Side-chain changes in a minibinder for a WD40 repeat protein

The starting design was a 66-residue minibinder that lay against a WD40 repeat domain-containing protein from Mucilaginibacter, using its first strand and first helix.

Target sequence: MHNLRVSADTVRCICISPDEKQVAFGCRDNTIQIYDLEDYTHIKTLADHSMAVFSLQYSPDGSYLVSGSRDAQVKIWNTQNFELIQNIPAHLFAVNHIAFHPSQPYFATASMDKSIKLWGSDDFKLYKVISREKGYDNHRLSINKILWYNGQLISASDDKKIILWDVSF

Starting binder sequence: DDVRSREIPVRIFPEDGRLLVDLDVDARDGPDPEYLRVLRRFALEAYGLRDDRDVYVRIRIRDVDD

Modelled complex:
């Protein structure tokens, strides 16, 4: 039995690739550490974020990895060569959580800036902003976790509310 | 409008030596047991709480009076 070693400080988040051949760790030292799950070897350190990485998600087909950070950036990484595909200045404050839609080509980001944003999974363009400034009955404080379930987006916030969102595509 | 929303108020307070996480769910969202299990887990994770004997989740179903 091999013990997987992570050279980073405190691990903040973890995601396993859909084919279960890779694992990514988001670390307090602002790095993302990529390991091979077949032989437990270190593949790559991604050091482009300037603050802690709070959320990591492989795309449903495993072709890219999405990272969200306290630095308010969302970054898209190729999972074969780990080159940065795109940097998205996604929010005004920390990106707390990322969730892919189970069947539509979108992913959602939730932020300390009190907004939820929907992005295209294929083109990485912004498709929707859910915020009080845009006129929605949205959360009043940091939005910390989101989940797609049964066709709905579910969000939770420091404002002591969970909100169920019906989003039309 | 292409986005609609419903709220689930959450209260977190001590009761009987445990931390109670109280969710106020609209009856129109139904008593689907799988949905309620997902919601319970989501709430605990979102508020940084573990599912142990010191934490209890209560889901109240709110009826709409006619």
């Amino acid at each position: 039995m091999h013990n997987l070693r992570v050279s980073a400080d405190t691990v903040r988040c973890i995601c396993i690739s859909p084919d279960e051949k890779q694992v990514a760790f988001g670390c307090r030292d602002n790095t993302i550490q990529i390991y091979d799950l077949e032989d437990y070897t270190h593949i790559k350190t991604l050091a482009d974020h300037s603050m802690a990485v709070f959320s990591l998600q492989y795309s449903p087909d495993g072709s890219y990895l999405v990272s969200g950070s306290r630095d308010a950036q969302v970054k898209i990484w190729n999972t074969q060569n780990f080159e940065l595909i795109q940097n998205i200045p996604a929010h005004l404050f920390a990106v707390n959580h990322i969730a892919f839609h189970p069947s539509q080509p979108y992913f959602a980001t939730a932020s300390m800036d009190k907004s939820i944003k929907l992005w295209g999974s294929d083109d990485f363009k912004l498709y929707k902003v859910i915020s009080r400034e845009k006129g929605y009955d949205n959360h009043r404080l940091s939005i910390n976790k989101i989940l797609w379930y049964n066709g709905q987006l579910i969000s939770a916030s420091d404002d002591k509310k969970i909100i169920l969102w019906d989003v039309s595509f | 409008d292409d986005v609609r929303s419903r709220e689930i108020p959450v209260r977190i307070f001590p009761e009987d030596g445990r931390l109670l996480v109280d969710l106020d769910v609209d009856a129109r969202d139904g008593p689907d047991p799988e949905y309620l299990r997902v919601l319970r887990r989501f709430a605990l994770e979102a508020y940084g709480l573990r599912d142990d004997r010191d934490v209890y989740v209560r889901i109240r179903i709110r009826d709409v009076d006619d």

The binder's strand paired with the target's last strand, forming backbone hydrogen bonds from Arg4, Arg6, Ile8 and Val10 to the target's Asp166, Leu164, Ile162 and Lys160, respectively. The helix lay alongside, with Tyr35 on the target's Tyr149, Phe42 on the surface around Leu147 and Ile154, and Tyr47 reaching Ser157. Throughout, residues numbered above 100 belong to the target and the rest to the binder. All structures and binding changes described here are computed predictions, not experimental observations.

The first mutant carried S5Q, in the binder's strand, where Ser5 packed against the target's Trp165. The prediction was that, should S5Q be adopted, the target would be held about equally tightly. Gln5 kept Trp165, reached Ile163 and hydrogen-bonded to the backbone of Asp137. The cost of ordering a longer side chain may have offset these gains, and the starting design was retained.

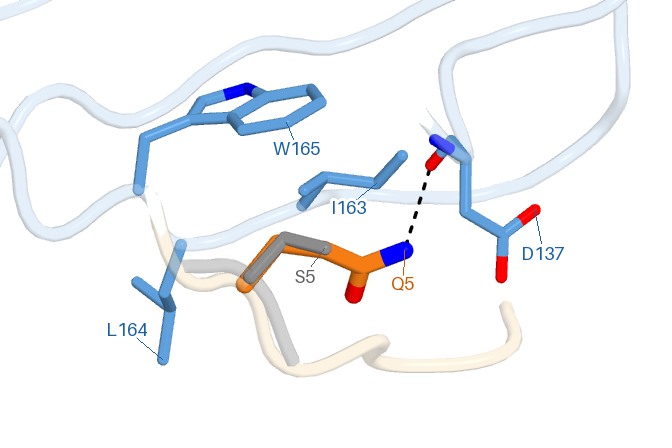
S5Q near the target's Asp137, Ile163 and Trp165, with the old side chain gray, the new one orange and target residues blue. In every panel, a dashed line is a polar contact in that particular model; the text follows the consensus of the predictions, so the two can differ.

Next came V3A+L39M+A43M. Val3, in the strand, rested on the target's Lys128, Tyr136 and Trp165; in the helix, Leu39 packed against Ile162 and Ala43 grazed it. With the starting design as the baseline, the mutant sharply lowered predicted affinity. Ala3 touched only Ile130 and Tyr136, Met39 shifted to Ile154, and Met43 met Ile162. The flexible methionines may have fitted poorly, but no single substitution could be blamed.

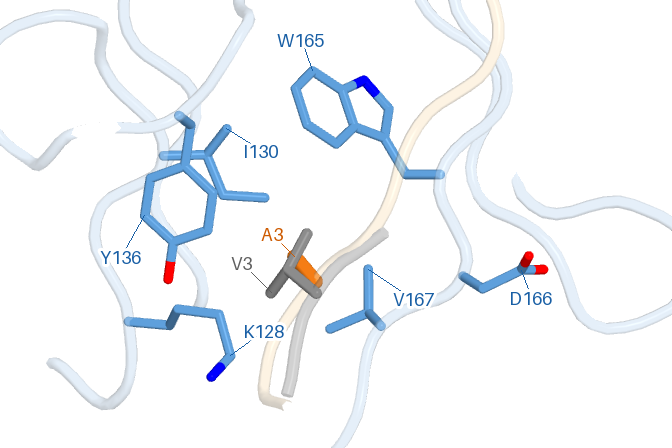
V3A beside the target's Lys128, Ile130, Tyr136 and Trp165.

V3I+L39F+E45A changed Val3 and Leu39 again, along with helix residue Glu45, which formed a salt bridge with the target's Lys145. This variant was predicted to bind much worse. Ile3 added Ile130 and Val167 to its contacts, Phe39 left Ile162 for Leu164, and Asp1 replaced Asp2 as the partner of Lys128. Ala45 still touched Lys145 but could not pair with its charge. That loss, or the bulk of Phe39, may have mattered.

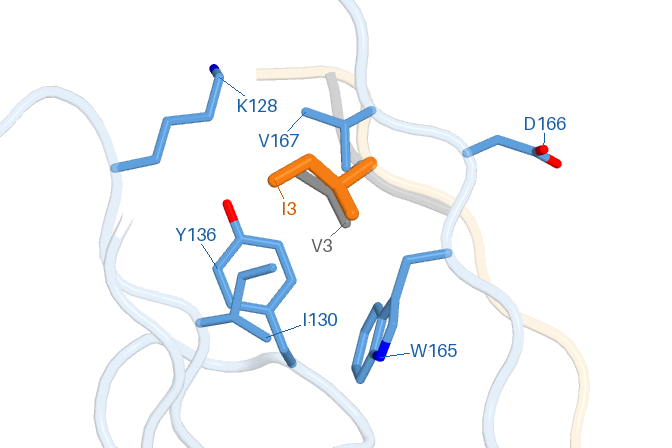
V3I among the target's Lys128, Ile130, Tyr136, Trp165 and Val167.

Y35L replaced the helix tyrosine that lay against the target's Tyr149. Relative to the starting design, modelled binding improved. Leu35 packed on Tyr149 and Leu164, and its backbone accepted a hydrogen bond from Tyr149. The binder's Asp32 and Glu34 also engaged that tyrosine, while Leu39 moved from Ile162 to Ile154. The smaller side chain probably let Tyr149 settle against the helix, outweighing the loss of the Asp2 and Glu45 salt bridges. This became the best design so far, and later mutants carried Y35L.

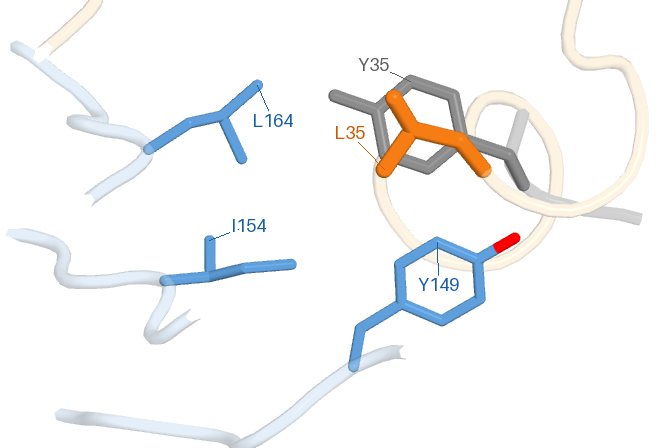
Y35L beside the target's Tyr149, Ile154 and Leu164.

Y47K altered the helix tyrosine that hydrogen-bonded to the backbone of the target's Ser157 and now also leaned on Lys160. Were Y47K adopted, the model indicated, the target would be held far more weakly. Lys47 only brushed Ser157, and the contacts of Val10 with Lys160 and Leu35 with Leu164 loosened. The lysine offered neither ring nor hydroxyl, and its charge was probably unwelcome near Lys160.

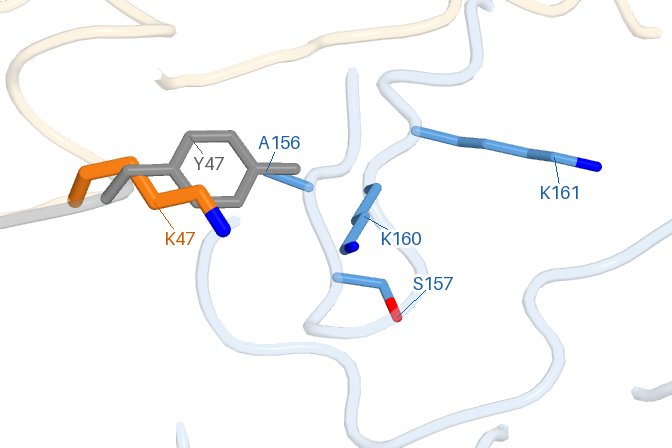
Y47K near the target's Ser157, Lys160 and Lys161.

D1S+D2L+R6W combined changes at the tip and in the strand. Asp1 and Asp2 only skimmed the target, near Ser168, whereas Arg6 formed a salt bridge with Asp166. Against the best design so far, the combination lowered computed affinity. Ser1 hydrogen-bonded to Lys128 and Ser168, and Leu2 paired with the Ser168 backbone. Trp6 kept the strand pairing and packed on Leu164 and Asp166, but Leu35 lost its hydrogen bond to Tyr149. Leaving Asp166 without its positive partner may have contributed.

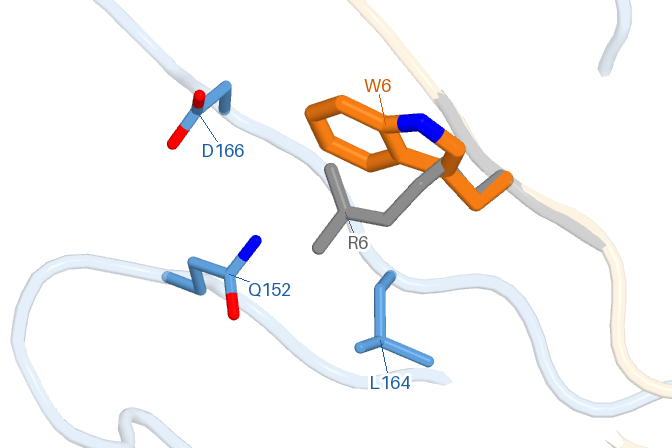
R6W alongside the target's Gln152, Leu164 and Asp166.

In V3I+E34V+A46Y, the old Val3 sat in its pocket by the target's Tyr136 and Trp165, while in the helix Glu34 touched Tyr149 and Ala46 touched Lys145. Here the prediction was worse binding. Ile3 traded Val167 for Ile130, Val34 stayed on Tyr149, Tyr46 reached Asn144 and Ala156, and Glu45 regained its salt bridge. However, Asp32 and Leu35 both lost their hydrogen bonds to Tyr149, suggesting that gains at one end of the helix came at the other's expense.

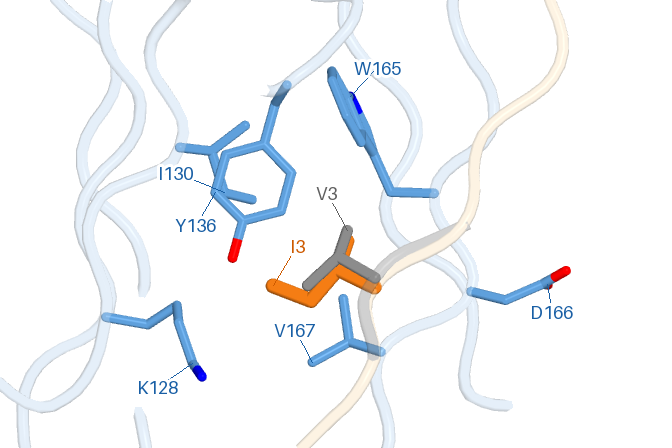
V3I with the target's Lys128, Ile130, Tyr136 and Trp165.

I8A+E34R+F42I followed. Ile8 packed on the target's Ile162 and Leu164, Glu34 on Tyr149, and Phe42 across Lys145 to Leu147, Ile154 to Ala156, and Ile162. Compared with the best design so far, predicted binding deteriorated greatly. Arg34 and Ile42 kept their predecessors' partners, but Ala8 fell short of Leu164. Arg6 lost its salt bridge and Val10 came away from Lys160, although Ile12 now touched it. Shrinking two hydrophobic side chains plausibly left the interface underfilled.

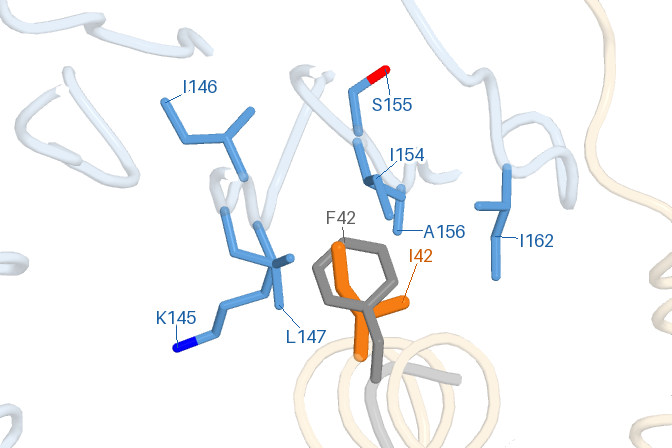
F42I over the target's Lys145, Leu147, Ile154, Ala156 and Ile162.

V10R+D29V+E34V replaced Val10, which paired with the target's Lys160 and packed on Lys160, Lys161 and Ile162, together with Asp29, a loop residue just touching Leu164, and Glu34, on Tyr149. With these substitutions, the target was expected to be held far more weakly. The binder could not be placed reliably, so its new contacts were unknown. An arginine beside two lysines was one plausible cause.

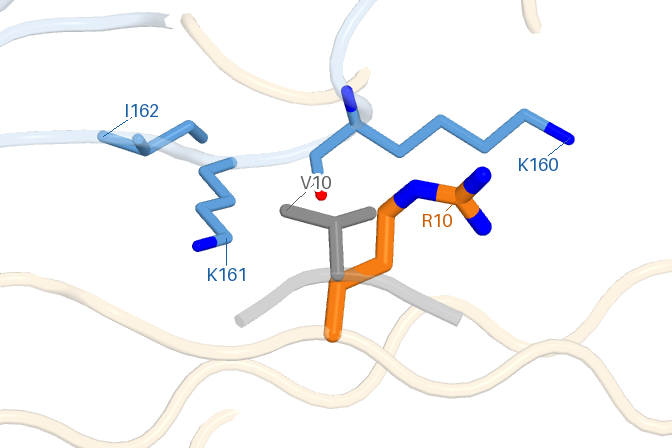
V10R near the target's Lys160, Lys161 and Ile162.

Y47E put an acid in place of the tyrosine touching the target's Ser157 and Lys160. Taking the best design so far as the baseline, it lowered predicted affinity, though less than lysine had. Glu47 formed a salt bridge with Lys160, and Asp2 recovered its own with Lys128, but the hydrogen bond to Ser157 was gone. A complementary charge apparently made up for only part of what tyrosine supplied.

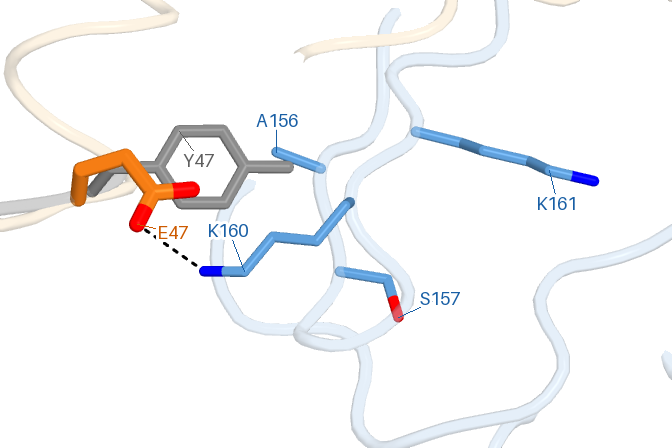
Y47E near the target's Ser157, Lys160 and Lys161.

S5M+R6T+L35I changed Ser5, on the target's Trp165; Arg6, bridged to Asp166; and Leu35, against Tyr149 and Leu164. In the model, this variant bound much worse. Met5 added Ile163, and Thr6 kept its backbone bond but lost the salt bridge. Ile35 still packed in place, yet the hydrogen bonds to Tyr149 vanished as Asp32 turned toward Asn150. The missing charge and isoleucine's branching close to the helix backbone could both have contributed.

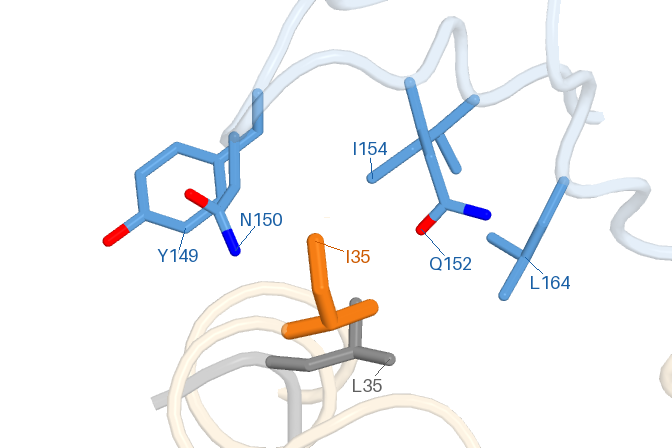
L35I among the target's Tyr149, Asn150 and Leu164.

I8Y+V38G+Y47H involved Ile8, on the target's Ile162 and Leu164; helix residue Val38, on Tyr149; and Tyr47, bonded to Ser157. Relative to the best design so far, computed binding deteriorated steeply. No dependable arrangement of the complex emerged. Crowding by Tyr8, a helix weakened by glycine and the loss of Tyr47 were all possible reasons.

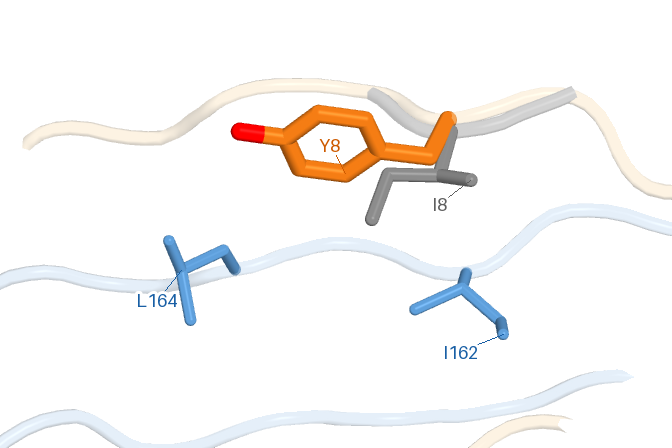
I8Y beside the target's Ile162 and Leu164.

I8A was then tried alone, shortening the strand side chain that covered the target's Ile162 and Leu164. Should it be adopted, the prediction ran, the target would be held much more weakly. Ala8 kept its backbone bond and packing with Ile162 but lost Leu164, and Asp32 let go of Tyr149. Strand pairing evidently needed hydrophobic bulk behind it, and this substitution alone could have explained the decline of I8A+E34R+F42I.

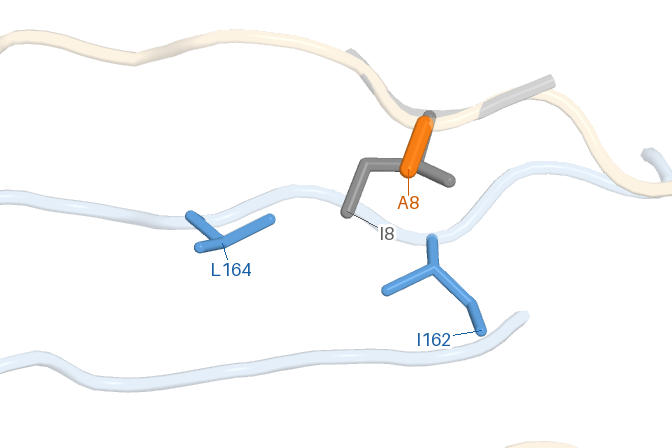
I8A beside the target's Ile162 and Leu164.

D1S, also on its own, changed the binder's first residue, which lay loosely near the target's Lys128 and Ser168. It kept predicted affinity at about the level of the best design so far. Ser1 hydrogen-bonded to Lys128, but a bond from an exposed chain end was probably worth little. The substitution was not carried forward from this mutant.

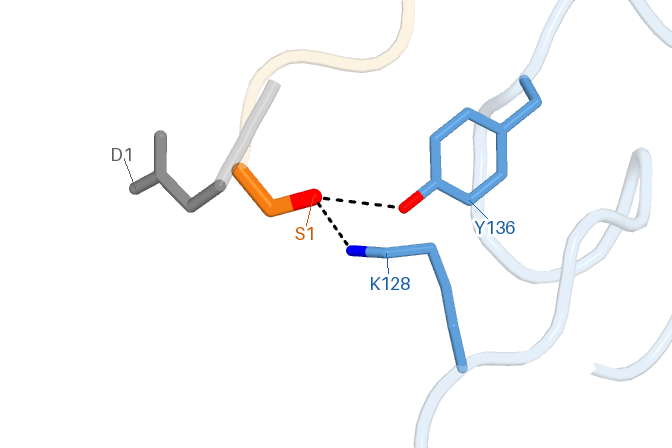
D1S near the target's Lys128 and Tyr136.

Y47L offered a purely hydrophobic replacement for the tyrosine against the target's Ser157 and Lys160. This variant was modelled as binding far worse. Leu47 found no lasting contact with the target. Taken with the lysine and glutamate results, this suggested that the site rewarded tyrosine's combination of reach, flat ring and hydroxyl.

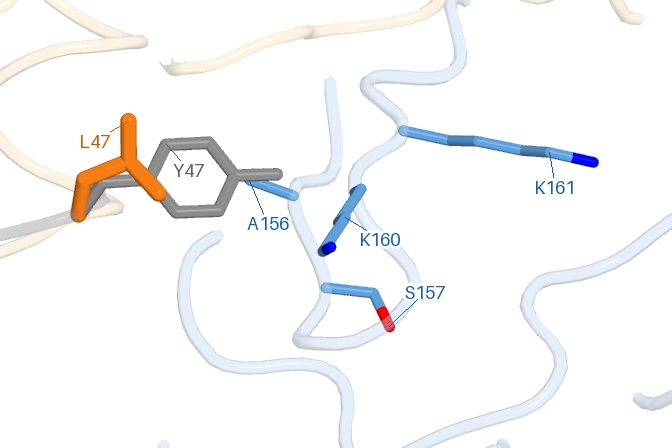
Y47L near the target's Ala156, Ser157 and Lys160.

S5M+I8M+Y47S replaced Ser5, on the target's Trp165; Ile8, on Ile162 and Leu164; and Tyr47, at Ser157 and Lys160. Against the best design so far, expected binding deteriorated markedly. The binder's position was too uncertain for contacts to be read. Serine was probably too short to do tyrosine's job, though the methionines may have shared responsibility.

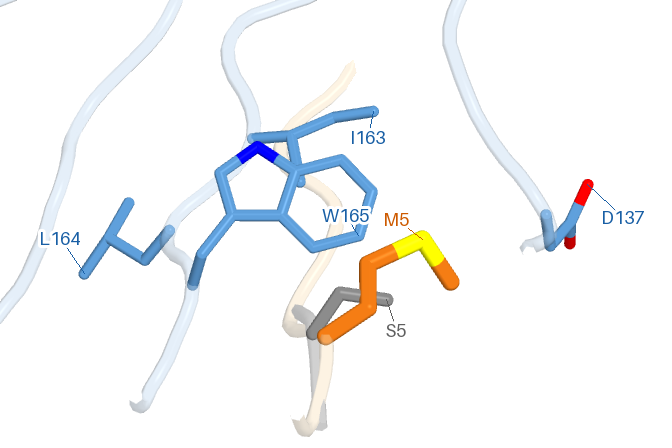
S5M near the target's Asp137, Ile163 and Trp165.

D1S+V3G+E7H changed the loosely placed Asp1; Val3, packed on the target's Lys128, Tyr136, Trp165 and Val167; and strand residue Glu7, which formed a salt bridge with Lys161. With this set adopted, the target was predicted to be held more tightly. His7 hydrogen-bonded to Lys161 and the Asp137 backbone and packed against both residues and Ile163. Gly3 gave up valine's packing but paired with the Asp166 backbone, Ser1 grazed Asp166, and Asp2 engaged Lys128 and Ser168. Since D1S alone had changed little, longer strand pairing, the histidine's broader contacts or both probably explained the gain. All three substitutions were kept.

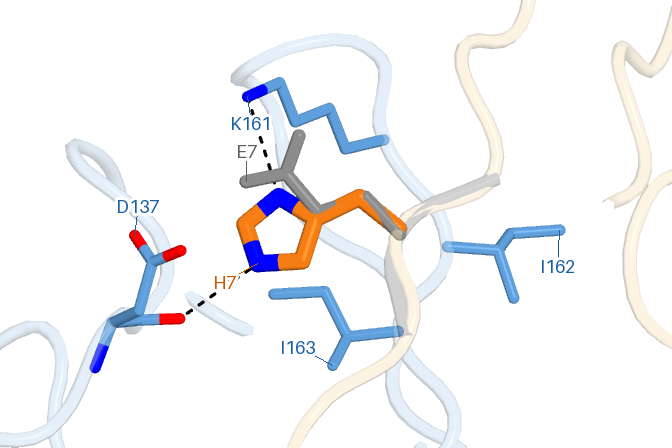
E7H among the target's Asp137, Lys161 and Ile163.

The best design overall was therefore D1S+V3G+E7H+Y35L. Its interface was modelled with confidence, and its predicted binding was far better than that of the starting design.

Final binder sequence: SDGRSRHIPVRIFPEDGRLLVDLDVDARDGPDPELLRVLRRFALEAYGLRDDRDVYVRIRIRDVDD

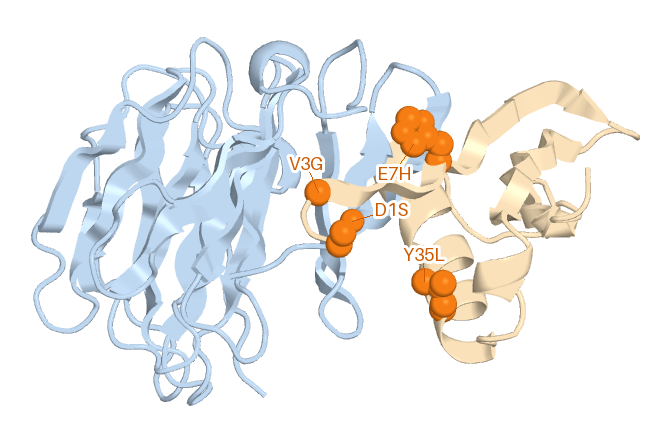
The final complex, with the target pale blue, the binder pale orange and side chains that differ from the start as orange spheres.

For this target, the predictions favored a binder strand paired along Lys160 to Asp166, backed by a helix covering the neighboring hydrophobic surface. The clearest preferences, each tested singly, were for isoleucine over alanine at binder position 8, to cover Ile162 and Leu164; leucine over tyrosine at 35, to accommodate Tyr149; and tyrosine at 47, to reach the Ser157 backbone. Positions 1 and 5 tolerated the polar replacements tried alone.

Less directly, the predictions supported keeping Val10 and Phe42 for hydrophobic packing, Arg6 opposite the target's Asp166 and Asp2 near its Lys128, and using Gly3 together with His7. They argued against shrinking the hydrophobic side chains, placing positive charge near Lys160 and disturbing the hydrogen bonds to Tyr149. Added contacts at the edges generally brought no predicted benefit when these central interactions were lost.